Engineer: The target is orotidine 5'-phosphate decarboxylase from Bacillota: MENITNRLIVALDVPTTEQAISVVDSLGELVQYYKVGMEAFYGMGHAVLAQIAGRGKKTFLDLKLHDIPTTVARTVTTLCQFSPAFLTLHAAGGSKMIKAAIGAADEWAGKTNRPRPKLLAITVLTSIGERDWVEIGYQSPIRESVLRMSVMCKEEGLDGVVASPREAGAIRALCGPDFLIVTPGIRLLPDEQGDQMRTATPAQALKVGANYLVVGRPILSADNPREVAASIINDMKPAEQEATI

The starting design is a 71-residue minibinder: SEEREEDEFYLRVIVGYLEHFLRYKAPEPGGRGSREFIERAKRIADKMERKRVSARLVRRLRELIARAAAL

Folding the sequences together gives this model.
Amino acid sequence: MENITNRLIVALDVPTTEQAISVVDSLGELVQYYKVGMEAFYGMGHAVLAQIAGRGKKTFLDLKLHDIPTTVARTVTTLCQFSPAFLTLHAAGGSKMIKAAIGAADEWAGKTNRPRPKLLAITVLTSIGERDWVEIGYQSPIRESVLRMSVMCKEEGLDGVVASPREAGAIRALCGPDFLIVTPGIRLLPDEQGDQMRTATPAQALKVGANYLVVGRPILSADNPREVAASIINDMKPAEQEATI
Amino acid sequence: SEEREEDEFYLRVIVGYLEHFLRYKAPEPGGRGSREFIERAKRIADKMERKRVSARLVRRLRELIARAAAL
Repeated sequence: MENITNRLIVALDVPTTEQAISVVDSLGELVQYYKVGMEAFYGMGHAVLAQIAGRGKKTFLDLKLHDIPTTVARTVTTLCQFSPAFLTLHAAGGSKMIKAAIGAADEWAGKTNRPRPKLLAITVLTSIGERDWVEIGYQSPIRESVLRMSVMCKEEGLDGVVASPREAGAIRALCGPDFLIVTPGIRLLPDEQGDQMRTATPAQALKVGANYLVVGRPILSADNPREVAASIINDMKPAEQEATI
Repeated sequence: SEEREEDEFYLRVIVGYLEHFLRYKAPEPGGRGSREFIERAKRIADKMERKRVSARLVRRLRELIARAAAL
């Protein structure tokens, strides 16, 4: 239970701080990590992070930083004061921005003697299709771009990426066993279709190489969120990671 | 087949990264590549050669690995 509960991240996609904290309290010991995105952070303010931390929980601060290197570095330093476990930034910001973010997190940890956040890259947002990708001006297919971005991030020393179950296996093969893969897109019901893997069960995602799973609506919209979270945790137990390619 | 197409994507990604690295990153101060990545690229080349995925891409990958390793 202890190691498995450290691998589930619940996305707090709710409209108010009161609802967010109610979710944290109701899930209790089953969940150790909560994702706070742009809407929650900008709408509720950073105080929600303190309330989550006050309950002994860790945060995945998913703000998808994307700016020139000096701005991202300063922002990373600022956000480190909230002690998030994870911070996200866009791989599309390039290697200089990524290096600057890593340097800022390392410097902050060295100066404060506190653990720094793990930095995770966003590659290509799942809302973007191939037609949109070409329209924006990119020439490589999305899947190839995701893998190239992941390799670039690994080689710059970033801690990991956010990646779907479909991409997790390839990223694990290209980036090695220690690169973190945090995976949304988890479906709760076993293989009703059996052939297409745009989503995956918890067990399937861990088997193909994911380290952490992000779940939102399947838990938040359930009649009994605790039962759903417990079911997800139980399904995670038989998972195995694939060896390298 | 889907498996062959997927393996060929792996090869193209590694080849593309090494070409970019040798052209743009290696000449920079401190521009050595990761020894871990070089070793992983070698293992991928070996595996893809055994699977007969693409002799042309494997040959190109090995050439790039040798250049990167020589730095």

How does it sit on the target?

Analyst: The structures and binding changes here are all computational predictions, not observations. The binder's first helix lays Phe9, Tyr10, Val13, Ile14 and Tyr17 across a helical patch that includes the target's Leu147, Val151, Ala170 and Leu174. Its second helix adds Phe37 and Arg40. Binder Glu6, Lys25 and Glu36 form salt bridges with target Arg143, Glu156 and Lys154, respectively.

Engineer: What happens with lysine in place of Glu36, on the binder's second helix?

Analyst: That mutation is predicted to be harmful. The salt bridge to target Lys154 disappears, and the new lysine has no well-defined position. An attraction has probably given way to repulsion between positive charges, so Glu36 stays.

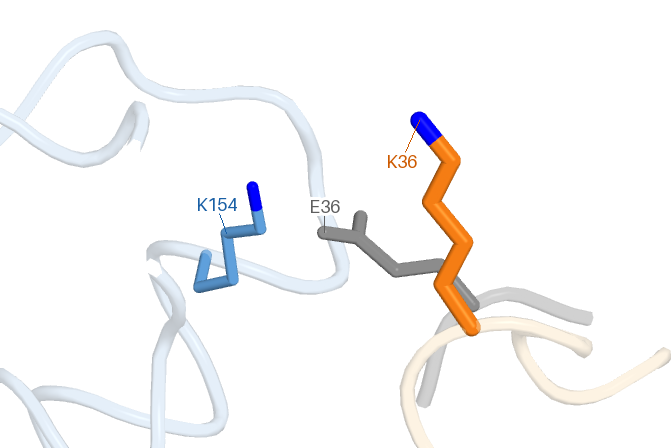
Lysine in place of Glu36 near target Lys154, with the old side chain gray, the new one orange and target residues blue. Only one of the repeated predictions is pictured each time, with dashes for its possible hydrogen bonds; the description keeps to bonds found in a majority of the models.

Engineer: And methionine in place of Phe37, next door?

Analyst: It is predicted to be harmless, with no gain. Methionine keeps the contact with target Glu155 but not Val151, and binder Ile14 loses target Leu174. Another sizeable nonpolar side chain seems adequate, but Phe37 is retained.

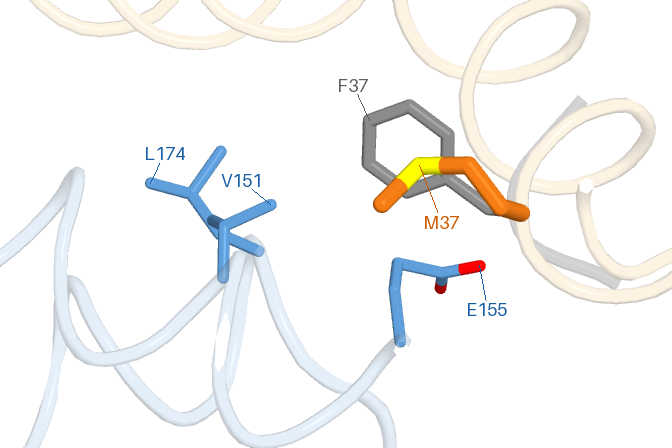
Methionine in place of Phe37, with target Val151, Glu155 and Leu174.

Engineer: What about leucine in place of Phe9, on the first helix?

Analyst: This is predicted to be very helpful. The ring rests only against target Glu144, whereas leucine also reaches Arg143 and Leu147. A more flexible, nonaromatic chain may settle better among them. This mutant becomes the best design so far.

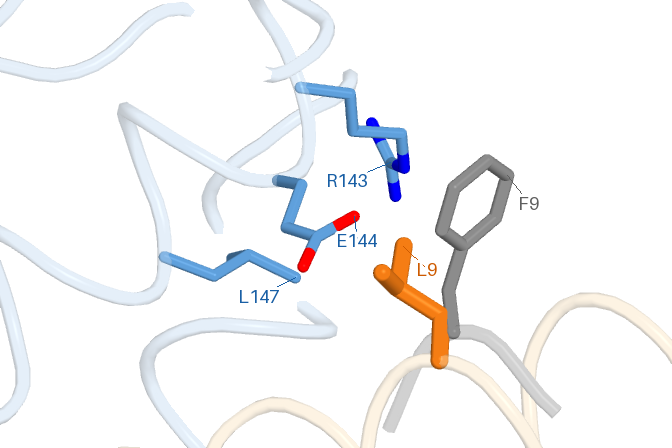
Leucine in place of Phe9, with target Arg143, Glu144 and Leu147.

Engineer: Building on that, isoleucine in place of Tyr10?

Analyst: The mutation is predicted to be helpful and is carried forward. With Leu9 present, tyrosine touches target Leu147, Ala170, Ala173 and Leu174; isoleucine keeps just Ala170 and Leu174. Binder Glu6 gains contact with Ala170, while binder Ile14 eases off Leu174 and Ser34 loses a hydrogen bond to target Glu155. A compact hydrophobic residue may suit this spot, though the contacts alone don't explain the gain.

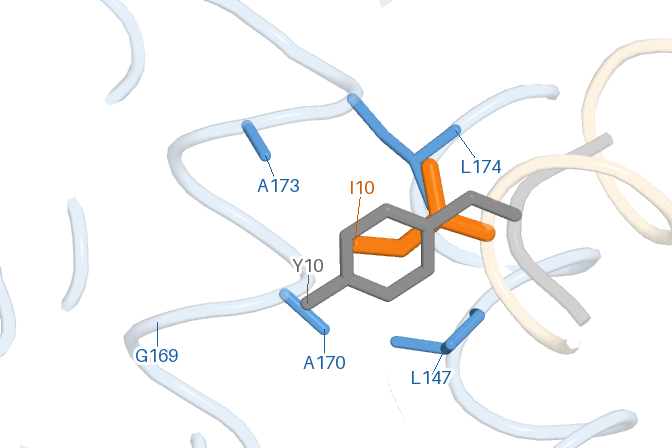
Isoleucine in place of Tyr10, with target Leu147, Ala170, Ala173 and Leu174.

Engineer: One turn along, how does leucine in place of Ile14 do?

Analyst: It is predicted to be harmless but no better. Leucine sits against target Leu174, which isoleucine only grazes. Binder Arg40 shifts its packing from target Lys154 to Leu174, and binder Ile44 loses Leu174. These exchanges may cancel, and the mutant is set aside.

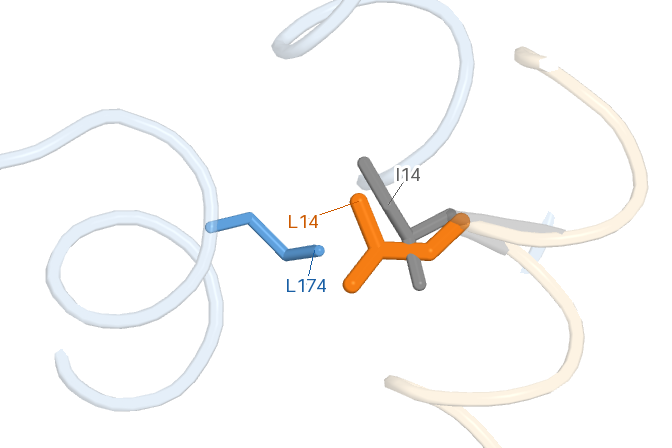
Leucine in place of Ile14, beside target Leu174.

Engineer: Valine in place of Glu6, early in the first helix?

Analyst: The predicted effect is neutral, so Glu6 remains. Valine gives up the salt bridge to target Arg143 and only skims that residue and Ala170, suggesting that this bridge contributes little.

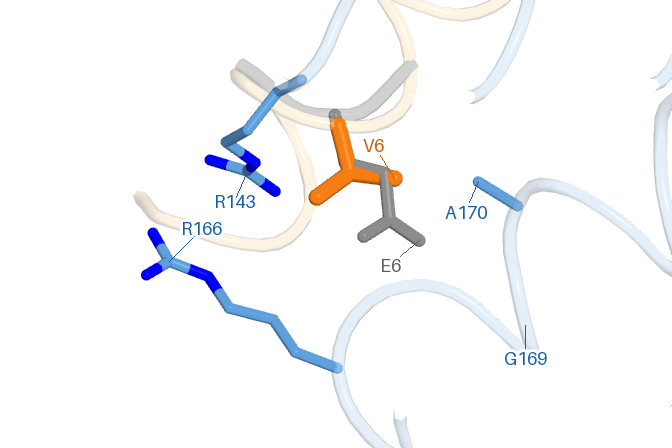
Valine in place of Glu6, with target Arg143, Arg166 and Ala170.

Engineer: What about valine in place of Ile10 together with proline in place of Arg40?

Analyst: The pair is predicted to be very harmful. Valine still meets target Ala170 and Leu174. Arginine, however, lies against target Lys154 and Cys175, pairs with Glu155 and hydrogen-bonds to the Leu174 backbone, while proline merely brushes Leu174. Proline may also distort the second helix, making it the likelier cause, though the two mutations aren't separated.

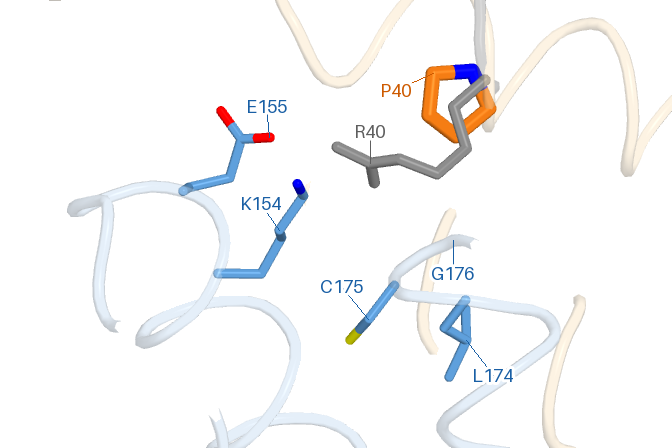
Proline in place of Arg40, with target Lys154, Glu155, Leu174 and Cys175.

Engineer: Asparagine in place of Ser1, with leucine in place of Ile14?

Analyst: Together they are predicted to be harmless, without improving on the best design so far. Neither serine nor asparagine at the binder's tip holds on to the target. Leu14 again meets target Leu174 as binder Arg40 stops packing against Lys154. Neither mutation is kept.

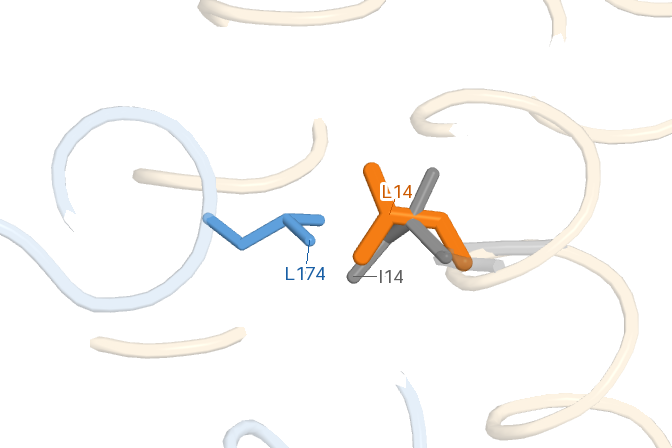
Leucine in place of Ile14 in the Asn1 mutant, with target Leu174.

Engineer: And leucine in place of Ile14 with valine in place of Gly33, in the loop before the second helix?

Analyst: This combination is predicted to be helpful, and both mutations carry forward. Leu14 contacts target Leu174. Val33 only grazes target Glu155, but neighboring Ser34 now hydrogen-bonds to that glutamate through backbone and side chain, and binder Glu36 regains its bridge to target Lys154. Since Leu14 alone is neutral, valine seems to make the difference, perhaps by steadying the loop, though it may need Leu14 alongside.

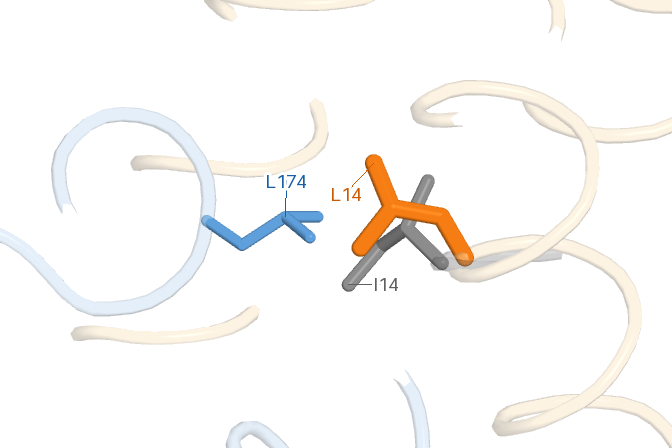
Leucine in place of Ile14 in the Val33 mutant, with target Leu174.

Engineer: What does arginine in place of Gly16 do on the first helix?

Analyst: It is predicted to be harmless, with no advantage, so glycine stays. Glycine scarcely reaches target Arg148. Arginine lies against it and forms a salt bridge with target Glu144, but the adjacent positive charges, and binder Tyr17 losing target Met152, may offset that.

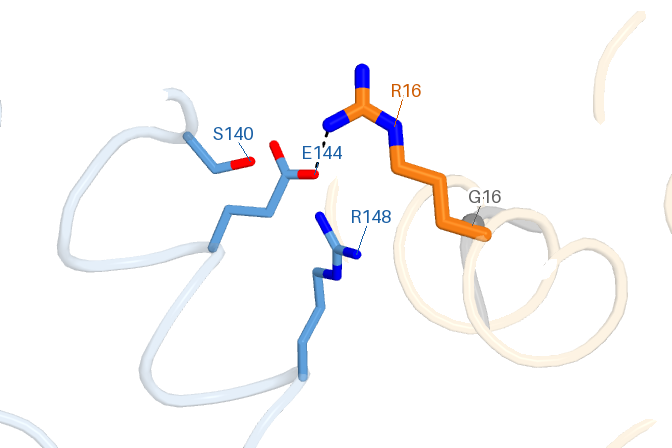
Arginine in place of Gly16, with target Ser140, Glu144 and Arg148.

Engineer: Tyrosine in place of Arg40?

Analyst: That is predicted to be very harmful. In the best design so far, arginine runs along target Leu174, Cys175 and Gly176, where a helix ends. Tyrosine instead touches Gly176 and Pro177 in the following loop. Helix ends like this expose backbone carbonyls, which plausibly favor a long, positive side chain over a ring.

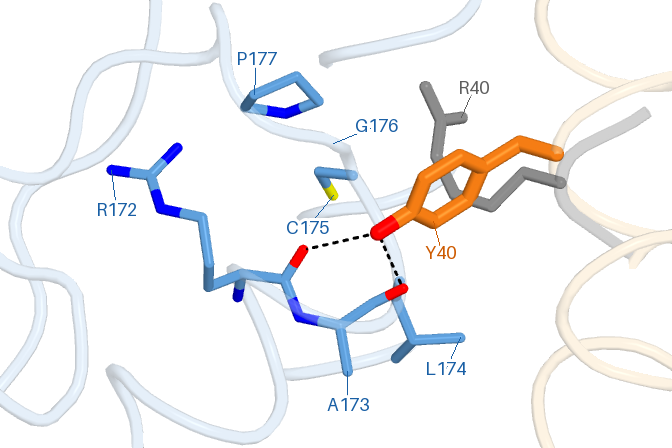
Tyrosine in place of Arg40, with target Leu174, Cys175, Gly176 and Pro177.

Engineer: How about phenylalanine in place of Tyr17, on the first helix?

Analyst: Removing the hydroxyl is predicted to be harmless. Both rings cover target Val151, Met152 and Glu155, so the ring itself appears to do the work. With nothing gained, Tyr17 stays.

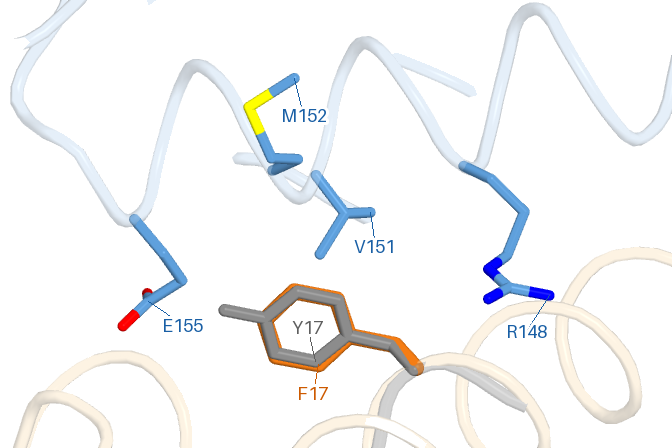
Phenylalanine in place of Tyr17, with target Val151, Met152 and Glu155.

Engineer: Phenylalanine in place of Gly16, plus tyrosine in place of Val33?

Analyst: These are predicted to be harmful together. Phe16 leans on target Arg148, but Tyr33 finds no lasting contact. Binder Ser34 loses its backbone hydrogen bond to target Glu155, and binder Tyr17 and Phe37 lose target Met152 and Val151, respectively. New polar contacts from binder Arg40 apparently don't compensate. Neither mutation can be blamed individually.

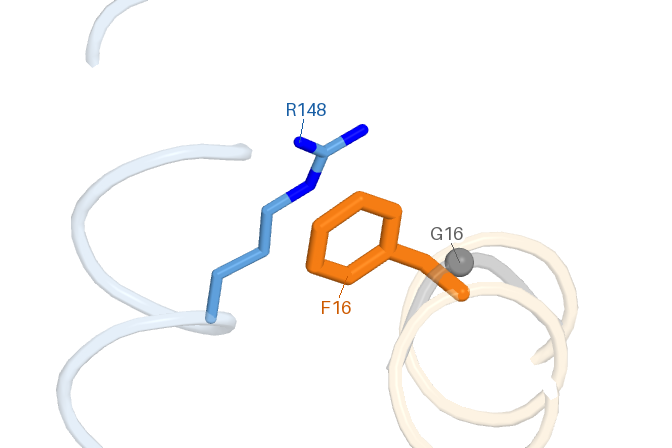
Phenylalanine in place of Gly16, beside target Arg148.

Engineer: Methionine in place of Ala41 and glutamate in place of Ala66?

Analyst: The prediction is neutral, and neither is adopted. These positions, on the second and third helices, have no stable contact with the target before or after. Binder Val13 loses target Leu174 and Tyr17 loses Met152, at no apparent cost.

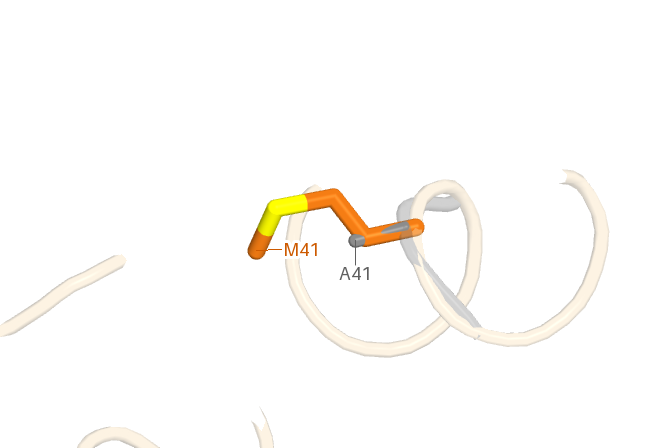
Methionine in place of Ala41, with no target residue near enough to draw.

Engineer: What about glutamate in place of Phe37?

Analyst: It is predicted to be harmful. Glutamate loses target Val151 and puts a negative charge beside target Glu155, while binder Leu14, Tyr17 and Ser34 also lose contacts. Methionine gives up Val151 without penalty in the starting design, so charge is the likelier problem.

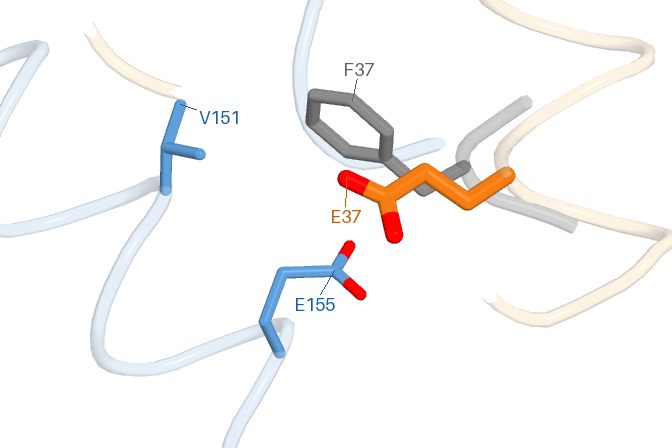
Glutamate in place of Phe37, with target Val151 and Glu155.

Engineer: Arginine in place of Leu9?

Analyst: This one is predicted to be harmless, though no improvement, so leucine remains. Arginine contacts the same target Arg143, Glu144 and Leu147, despite sharing Arg143's charge. Its flexible hydrocarbon stem probably stands in for leucine.

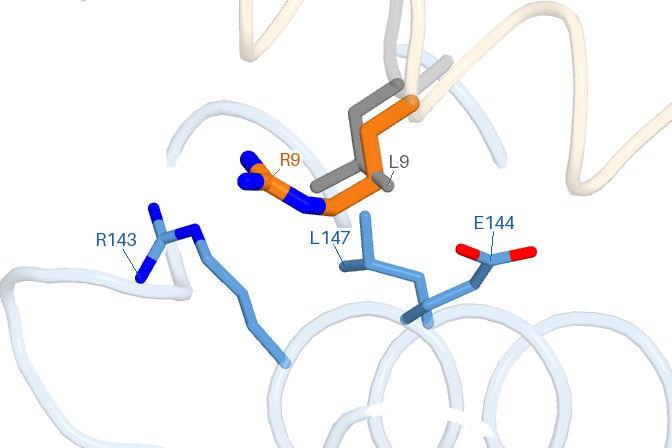
Arginine in place of Leu9, with target Arg143, Glu144 and Leu147.

Engineer: And proline in place of Glu6 with histidine in place of Arg40?

Analyst: The two are predicted to be very harmful. Proline loses the bridge to target Arg143 and may strain the first helix. Histidine hydrogen-bonds to the backbone of target Ala173 but lacks arginine's packing along Leu174 to Gly176. The earlier single mutants point toward position 40, although proline could contribute.

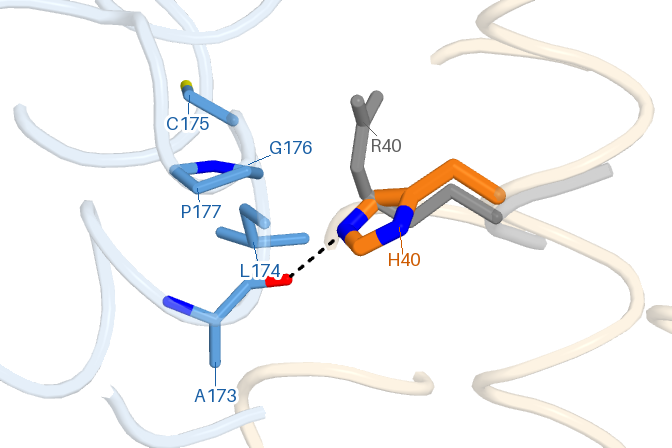
Histidine in place of Arg40, with target Ala173, Leu174, Cys175 and Gly176.

Engineer: Which design comes out best overall?

Analyst: The one with leucine in place of Phe9, isoleucine in place of Tyr10, leucine in place of Ile14 and valine in place of Gly33. It is predicted to bind far better than the start, with a confidently modelled interface.

Its sequence is: SEEREEDELILRVLVGYLEHFLRYKAPEPGGRVSREFIERAKRIADKMERKRVSARLVRRLRELIARAAAL

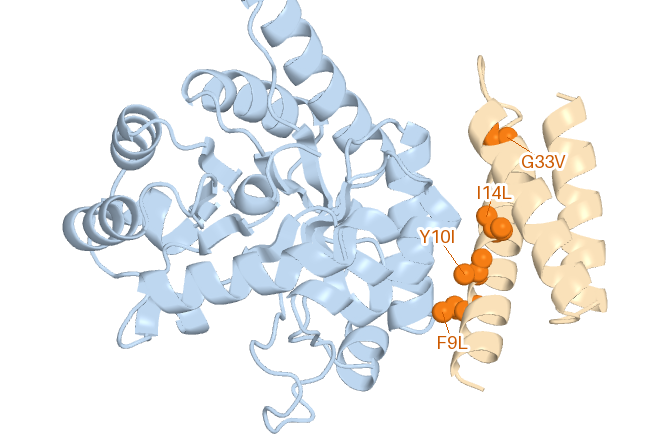
The whole final complex, with the target pale blue, the binder pale orange and side chains that differ from the start as orange spheres.

Engineer: So what does this target want from a binder?

Analyst: The predictions favor aliphatic side chains at binder positions 9 and 10, which join Val13 and Leu14 over target Leu147, Ala170 and Leu174; arginine also serves at 9. Near target Val151 and Glu155, they accept tyrosine or phenylalanine at 17 and favor a large nonpolar residue at 37. They also favor Val33 alongside Leu14, with Ser34 bonding to target Glu155, Glu36 facing target Lys154, and especially Arg40 along the helix end at target Cys175. The things to avoid are the starting aromatic rings at 9 and 10, a positive charge at 36, a negative charge at 37 and replacing Arg40.